The starting design was an 83-residue minibinder that laid a helix, the loop leading into it and a neighbouring strand against its target, a histidine phosphatase family protein from Terrisporobacter sp.

The target sequence: MTRLILVRHCTTICNEGGVLSGLTDSKLSEKGKLQANKLTEFLKNEKIDKIYTTPFSRTKETVKNLAKIKNIQIEESDLLNEINFGDFEGLSFKKIEKDYPKEFEKMIKEGFEYKYPNGESLIDTFHRIKNQIDIILEQNKNKSILICSHGGTIRNIISYLLCNDYKYHWNFRVDNGSITEIEVNNNFAVINKMNDTTYFKL

The starting binder sequence: KRRRVILKRRLELNGRPLSLYIYYDSDDDDDDDDDDDYYVLIVEMGGRERVRVLSNSYEFFELRAALLNMAAEFRDEVEEEER

Predicted complex (target, then binder):
Amino acid sequence: MTRLILVRHCTTICNEGGVLSGLTDSKLSEKGKLQANKLTEFLKNEKIDKIYTTPFSRTKETVKNLAKIKNIQIEESDLLNEINFGDFEGLSFKKIEKDYPKEFEKMIKEGFEYKYPNGESLIDTFHRIKNQIDIILEQNKNKSILICSHGGTIRNIISYLLCNDYKYHWNFRVDNGSITEIEVNNNFAVINKMNDTTYFKL
Amino acid sequence: KRRRVILKRRLELNGRPLSLYIYYDSDDDDDDDDDDDYYVLIVEMGGRERVRVLSNSYEFFELRAALLNMAAEFRDEVEEEER
Repeated sequence: MTRLILVRHCTTICNEGGVLSGLTDSKLSEKGKLQANKLTEFLKNEKIDKIYTTPFSRTKETVKNLAKIKNIQIEESDLLNEINFGDFEGLSFKKIEKDYPKEFEKMIKEGFEYKYPNGESLIDTFHRIKNQIDIILEQNKNKSILICSHGGTIRNIISYLLCNDYKYHWNFRVDNGSITEIEVNNNFAVINKMNDTTYFKL
Repeated sequence: KRRRVILKRRLELNGRPLSLYIYYDSDDDDDDDDDDDYYVLIVEMGGRERVRVLSNSYEFFELRAALLNMAAEFRDEVEEEER
């Protein structure tokens, strides 16, 4: 049995609507830093054998103090990143509609299968994350693993482990700083905790 | 609630009018807590509409992808009913 503790990075400074943003490695806001401190206090006495993050500072900052207290070296995986928007990274929705109207129509036609130029589809992203989770589970049997990542990544992990289907991607609420705990045994997954934010809201 | 327009677009797909909307609905109170804020995604086609409410936990780039997937699903549903 492997215990997965899924943490979405805490709140960041850059929280603007209107653009496809992967260009800026946004840091935690003051609210996010407070959340991260409360996260450390909440988890400091939990059994945690390994900590994974993405290469982004916001995921590392979220768990930095926890990793230090537990004397655990953070392992980075870019295979746990959000969807790669490729050539559309940094573009606004309005600009894509104006400058790439054929691609906009194609996005509607192809749905989950639409692949951003030099990027990924939602289906591509699901499979990339599924494959990385399979590796992590195989390498960490009978361990407690913390993964600090992004909203879309955590939704894909849940969709894979519980449903084995990418179509449920939009059905799971995953708030900034939330904790989701899943136990996995021989391809059987149980959610013990879903989108828990009580540790910083009280 | 106060509603801000994030996206409003009208287009034609395969000779069929399609309207896409994203609204952000927020409280006017003074506590600066946005936990009750949410997005409203709307796809309108052939006099019918589909509405999806998403929490403010979604990143903007996810909202666009969610809206487009929603439009694709709704188009398939409408076309199936029309044969």

The binder's helix rested on a largely hydrophobic surface that included the target's Phe85, Phe93, Phe104, Ile108 and Trp170. The loop met the target's Arg8 and Arg155, while the strand ran beside the target helix carrying Glu105 and Lys109. Every structure and every effect on binding described here was computed, and none was measured. A script chose mutations in the binder, and each candidate was compared with the best design so far, the incumbent.

The first candidate carried Leu68Phe and Asn69Thr. Leu68 had nestled among the target's Phe93, Phe104, Met107 and Ile108, with Asn69 against Phe112. The result was a large predicted gain, and this became the incumbent. Phe68 kept the same neighbours, plausibly filling that aromatic patch more fully, while Thr69 added contact with Gly111 and a hydrogen bond to Trp170. Either mutation, or both, could have been responsible.

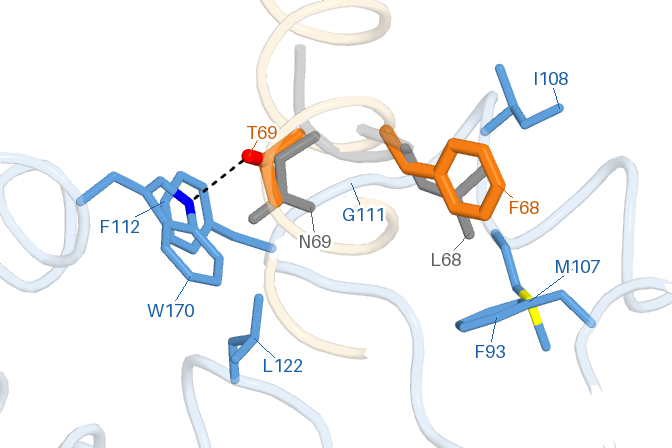
Leu68Phe and Asn69Thr near the target's Phe93, Ile108, Phe112 and Trp170, with old side chains gray, new ones orange and target residues blue. These views use one predicted model apiece and draw its polar contacts as dashes; the text goes by what most predictions agree on, which may be fewer bonds.

Next came Ser26Glu and Arg64Tyr. Ser26 had no lasting contact with the target, and Arg64 lay against its Phe93. This candidate ranked far lower and was dropped. It could not be placed reliably on the target, so there were no contacts to explain the loss or assign it to one mutation.

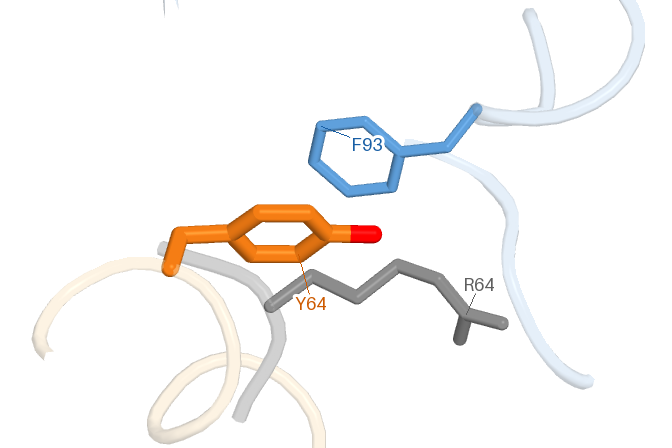
Arg64Tyr, overlaid on the earlier design's pose, beside the target's Phe93.

Leu18Val and Ala65Met altered a strand residue that grazed the target's Ile108 and a helix residue resting on Trp170. Predicted affinity rose, and both were carried forward. Val18 made no consistent contact, but Met65 reached beyond Trp170 to Phe85, Phe93 and Leu122. The long, flexible side chain probably filled hydrophobic space that alanine had left empty, although it was never tested alone.

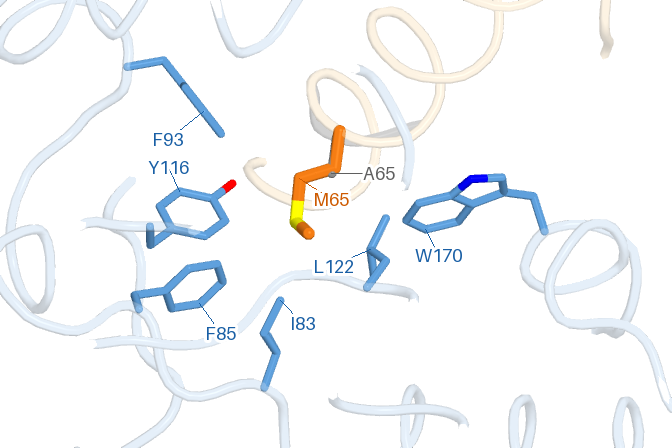
Ala65Met among the target's Phe85, Phe93, Leu122 and Trp170.

Glu62Pro was paired with Thr69Asp. Glu62 formed a salt bridge with the target's Arg155 and touched Trp170, despite lying near the like-charged Glu82; Thr69 hydrogen-bonded to Trp170. Predicted binding was sharply reduced, and the incumbent stayed. No dependable pose emerged. Proline would remove the salt bridge and could distort the helix, while aspartate would bring a charge into largely nonpolar surroundings.

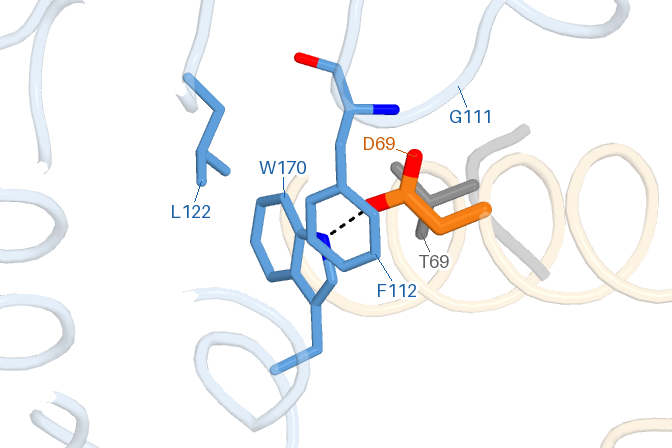
Thr69Asp near the target's Gly111, Phe112, Leu122 and Trp170.

On the strand and the adjoining loop came Leu13Val and Asn14Ala. Leu13 touched the target's Glu105, Ile108 and Lys109, and Asn14 hydrogen-bonded to Lys109. The candidate ranked higher and took over as incumbent. Val13 kept those neighbours, Ala14 touched Lys109 and hydrogen-bonded to Glu105 through its backbone, and the binder's Leu11 regained an earlier contact with Phe104. The smaller side chains may have let this edge settle closer.

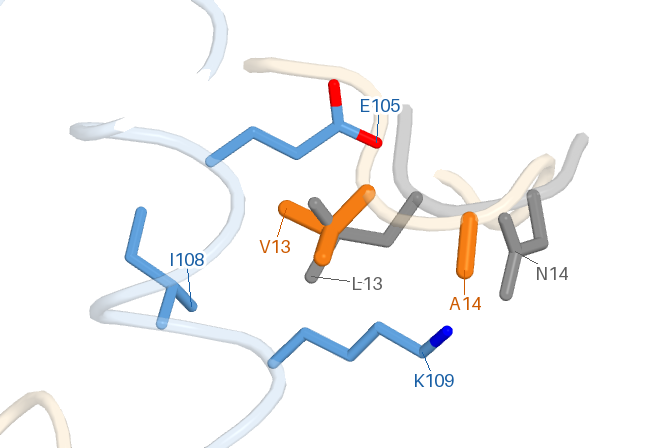
Leu13Val and Asn14Ala beside the target's Glu105, Ile108 and Lys109.

Asp35Glu and Arg64Trp then changed a loop residue paired with the target's Lys201 and the arginine lying on Phe93. Predicted binding was essentially unchanged, so neither was kept. Glu35 preserved the salt bridge, and Trp64 spread onto Lys94 and Phe104, but the binder's Tyr58 lost its hydrogen bond to the backbone of Phe172. A large ring could evidently fit at position 64, though here without net benefit.

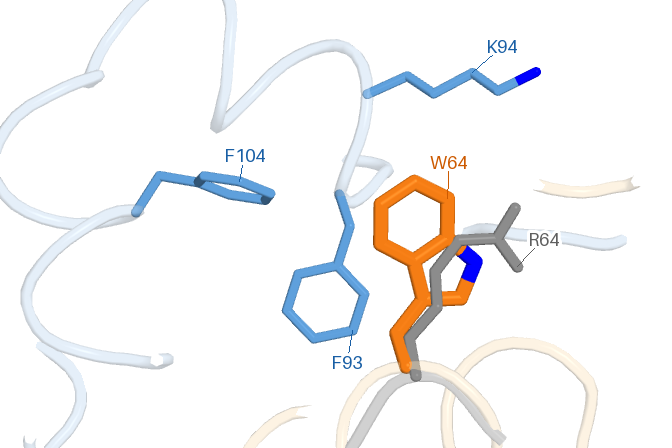
Arg64Trp with the target's Phe93, Lys94 and Phe104.

Another candidate combined Arg64Trp with Phe60Glu, replacing the arginine on the target's Phe93 and the ring against its Gly18. Predicted affinity fell steeply, and the pair was discarded. The binder had no trustworthy placement. Since Trp64 had just been tolerated, suspicion fell on Glu60 or on the combination.

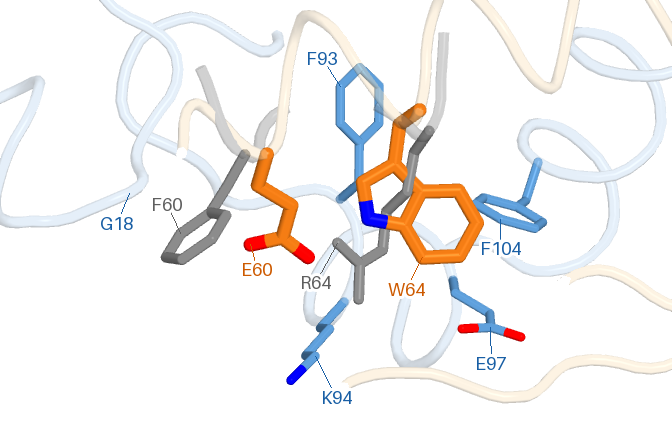
Arg64Trp and Phe60Glu near the target's Gly18, Phe93 and Phe104.

Asp35Glu returned alongside Phe61Ser. Asp35 paired with the target's Lys201, while Phe61 covered Val19, Leu20 and Phe85. The candidate ranked about level, leaving the incumbent in place. The salt bridge survived, but Ser61 touched only Leu20, and the binder's Met65 lost Ile83 and Leu122. The contacts did not explain why shedding so much hydrophobic packing cost so little.

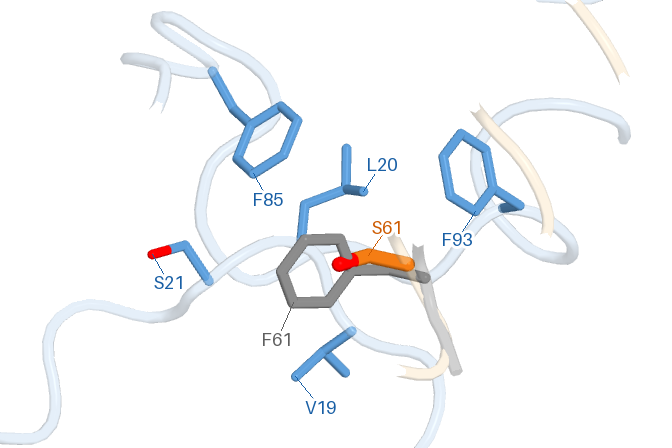
Phe61Ser beside the target's Val19, Leu20 and Phe85.

Then came Arg9Ile and Tyr58Gln. Arg9 formed a salt bridge with the target's Glu97; Tyr58 lay against Arg155 and Trp170 and hydrogen-bonded to the backbone of Trp170 and Phe172. A large predicted loss ruled this candidate out, and its pose was unresolved. Isoleucine cannot form a salt bridge, and glutamine lacks tyrosine's ring and reach, so either mutation could have removed an anchor.

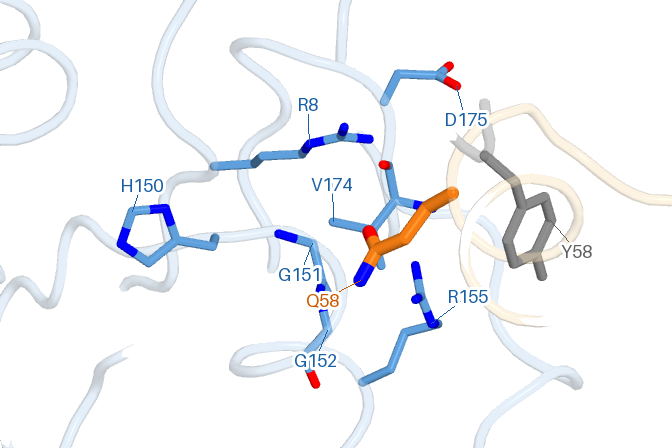
Tyr58Gln, overlaid on the earlier design's pose, near the target's Arg8, Arg155 and Asp175.

Farther along the helix were Ala72Ser and Phe74Leu. Ala72 skimmed the target from Ile108 to Gly111, and Phe74 had no regular partner. Predicted affinity held steady, and the incumbent remained. Ser72 hydrogen-bonded to the backbone of Ile108 and Lys109 and touched Glu110, while Leu74 stayed out of contact. Such bonds at the rim may do little more than replace bonds to water.

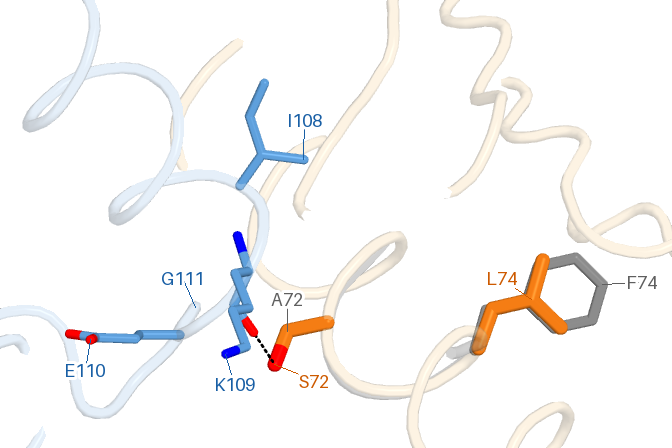
Ala72Ser and Phe74Leu, shown with the target's Ile108, Lys109, Glu110 and Gly111.

Glu62Tyr and Ala66Glu replaced two residues touching the target's Trp170, the first also paired with Arg155. This candidate ranked far below the incumbent and was set aside. With no credible pose, the reasons were conjectural: the salt bridge was again removed, and a larger, charged side chain may have crowded the tryptophan.

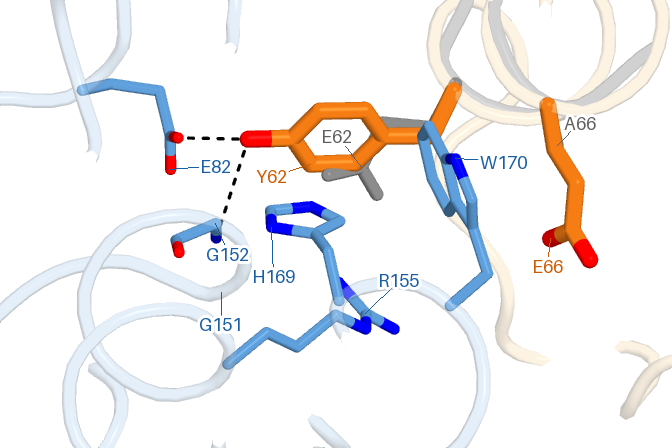
Glu62Tyr and Ala66Glu near the target's Glu82, Arg155 and Trp170.

Phe60Glu appeared next with Glu44Arg. Phe60 lay on the target's Gly18, and Glu44 made no sustained contact. Predicted binding stayed much the same, and neither was adopted. Glu60 still touched Gly18, while Arg44 found no partner. Glutamate could therefore be tolerated at position 60, suggesting that the earlier loss with Trp64 arose from that combination.

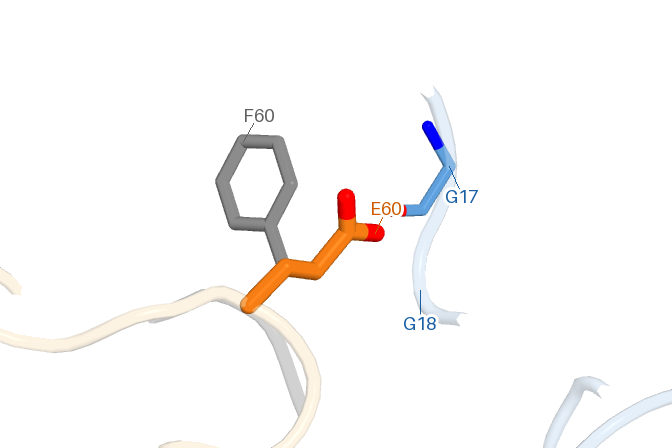
Phe60Glu beside the target's Gly17 and Gly18.

Ala71Leu and Glu73Ser involved residues that only brushed the target, Ala71 at Ile108 and Glu73 at Phe112 and Lys167. Predicted affinity dropped substantially, so the incumbent stood. Leu71 pressed on Ile108, and Ser73 lost touch. Elsewhere, the binder's Leu11 left Phe104, Val13 left Lys109, and Ala14 lost its hydrogen bond to Glu105. The bulkier leucine may have wedged the strand away, though the serine could also have contributed.

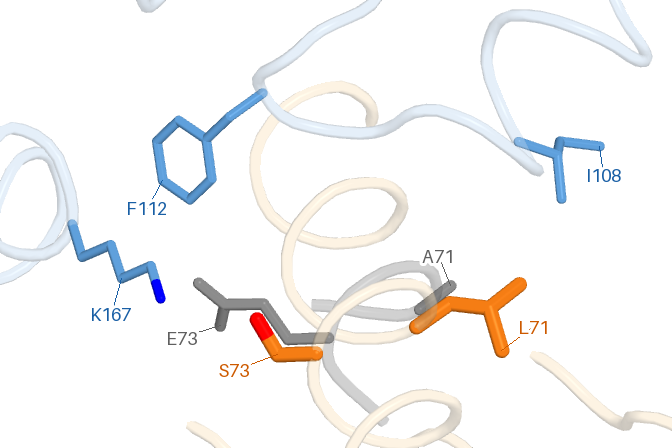
Ala71Leu and Glu73Ser with the target's Ile108, Phe112 and Lys167.

Ser55Pro was then combined with Phe60Glu, at residues touching the target's Arg173 and Gly18 respectively. There was no clear predicted gain or loss, and the pair was not retained. Pro55 stayed against Arg173, while Glu60 touched Gly17 and hydrogen-bonded to the backbone of Gly18. The binder's Ser57 gained a hydrogen bond to Asp175 as Phe61 lost Val19, perhaps an even trade.

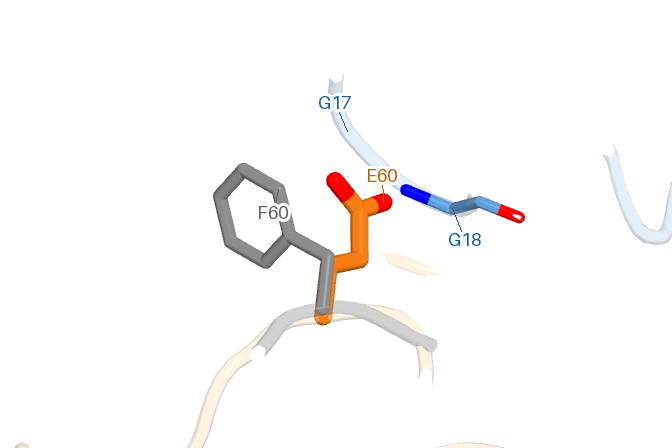
Phe60Glu near the target's Gly17 and Gly18.

Ser55Pro was also tried with Thr69Ser. Ser55 rested on the target's Arg173, and Thr69 touched Gly111 and Phe112 while hydrogen-bonding to Trp170. The candidate ranked alongside the incumbent without displacing it. Pro55 held its contact, and Ser69 gave up Gly111 but kept Phe112 and the hydrogen bond. A small, neutral hydroxyl seemed to matter more here than threonine's methyl group.

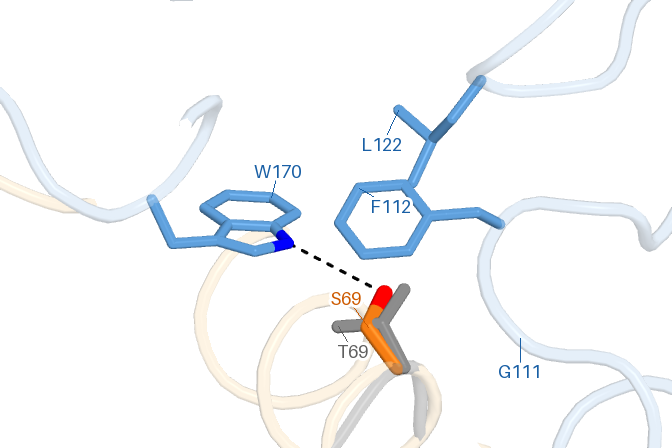
Thr69Ser beside the target's Gly111, Phe112 and Trp170.

Val13Thr and Ala66Leu changed the valine against the target's Glu105, Ile108 and Lys109 and the alanine against Trp170. Predicted binding was greatly reduced, and both were rejected. The binder's position was uncertain. Threonine is more polar than valine, which could matter beside Ile108, but this was also another large loss involving a bigger residue at position 66, hinting at limited room there.

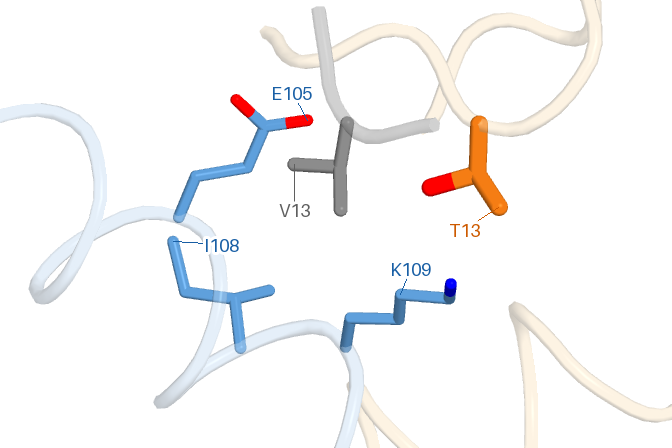
Val13Thr, overlaid on the earlier design's pose, beside the target's Glu105, Ile108 and Lys109.

Leu11Phe came with Asn56Glu. Leu11 rested on the target's Phe104, and Asn56 hydrogen-bonded to Arg173. The candidate ranked lower and was not kept. Phe11 reached Glu97 and Ile108 as well, but Glu56 made no stable contact, despite a charge that might have suited arginine. The binder's Ala14 also lost Lys109, and Asp35 lost Lys201. The larger ring may have shifted the binder, or the missing hydrogen bond may have mattered.

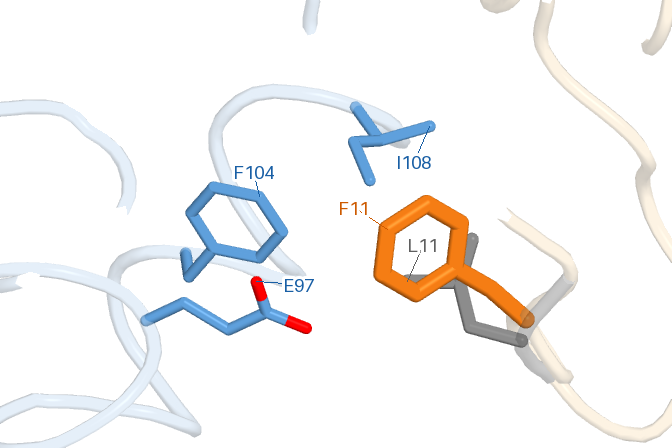
Leu11Phe with the target's Glu97, Phe104 and Ile108.

The best design overall therefore carried Leu13Val, Asn14Ala, Leu18Val, Ala65Met, Leu68Phe and Asn69Thr. It ranked far higher than the start, with a confidently predicted interface.

Its sequence: KRRRVILKRRLEVAGRPVSLYIYYDSDDDDDDDDDDDYYVLIVEMGGRERVRVLSNSYEFFELRMALFTMAAEFRDEVEEEER

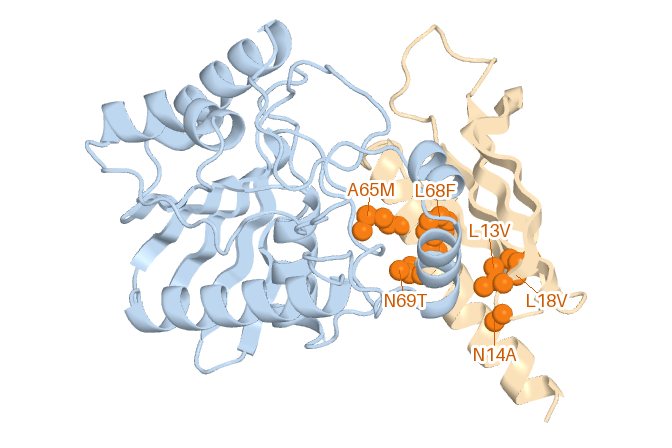
The whole final complex, with the target pale blue, the binder pale orange and side chains that differ from the start as orange spheres.

What the predictions favored against this target was a well-fitted hydrophobic helix face: an aromatic ring at binder position 68 for the target's Phe93, Phe104, Met107 and Ile108, and a long nonpolar side chain at 65 reaching Phe85 and Leu122. Around the target's Trp170, they favored threonine or serine at 69 and alanine at 66. Along the strand edge, compact Leu11, Val13 and Ala14 suited the target's helix.

They also favored keeping the binder's Tyr58 and the salt bridges from Glu62 to the target's Arg155 and from Arg9 to its Glu97. Binder positions 35, 55, 60, 61 and 72 were more forgiving. The changes to avoid were added bulk at 66 or 71, aspartate at 69, tyrosine at 64, and Trp64 together with Glu60. Because mutations always came in pairs, these single-position lessons remained inferences, and extra contacts alone did not reliably raise predicted affinity.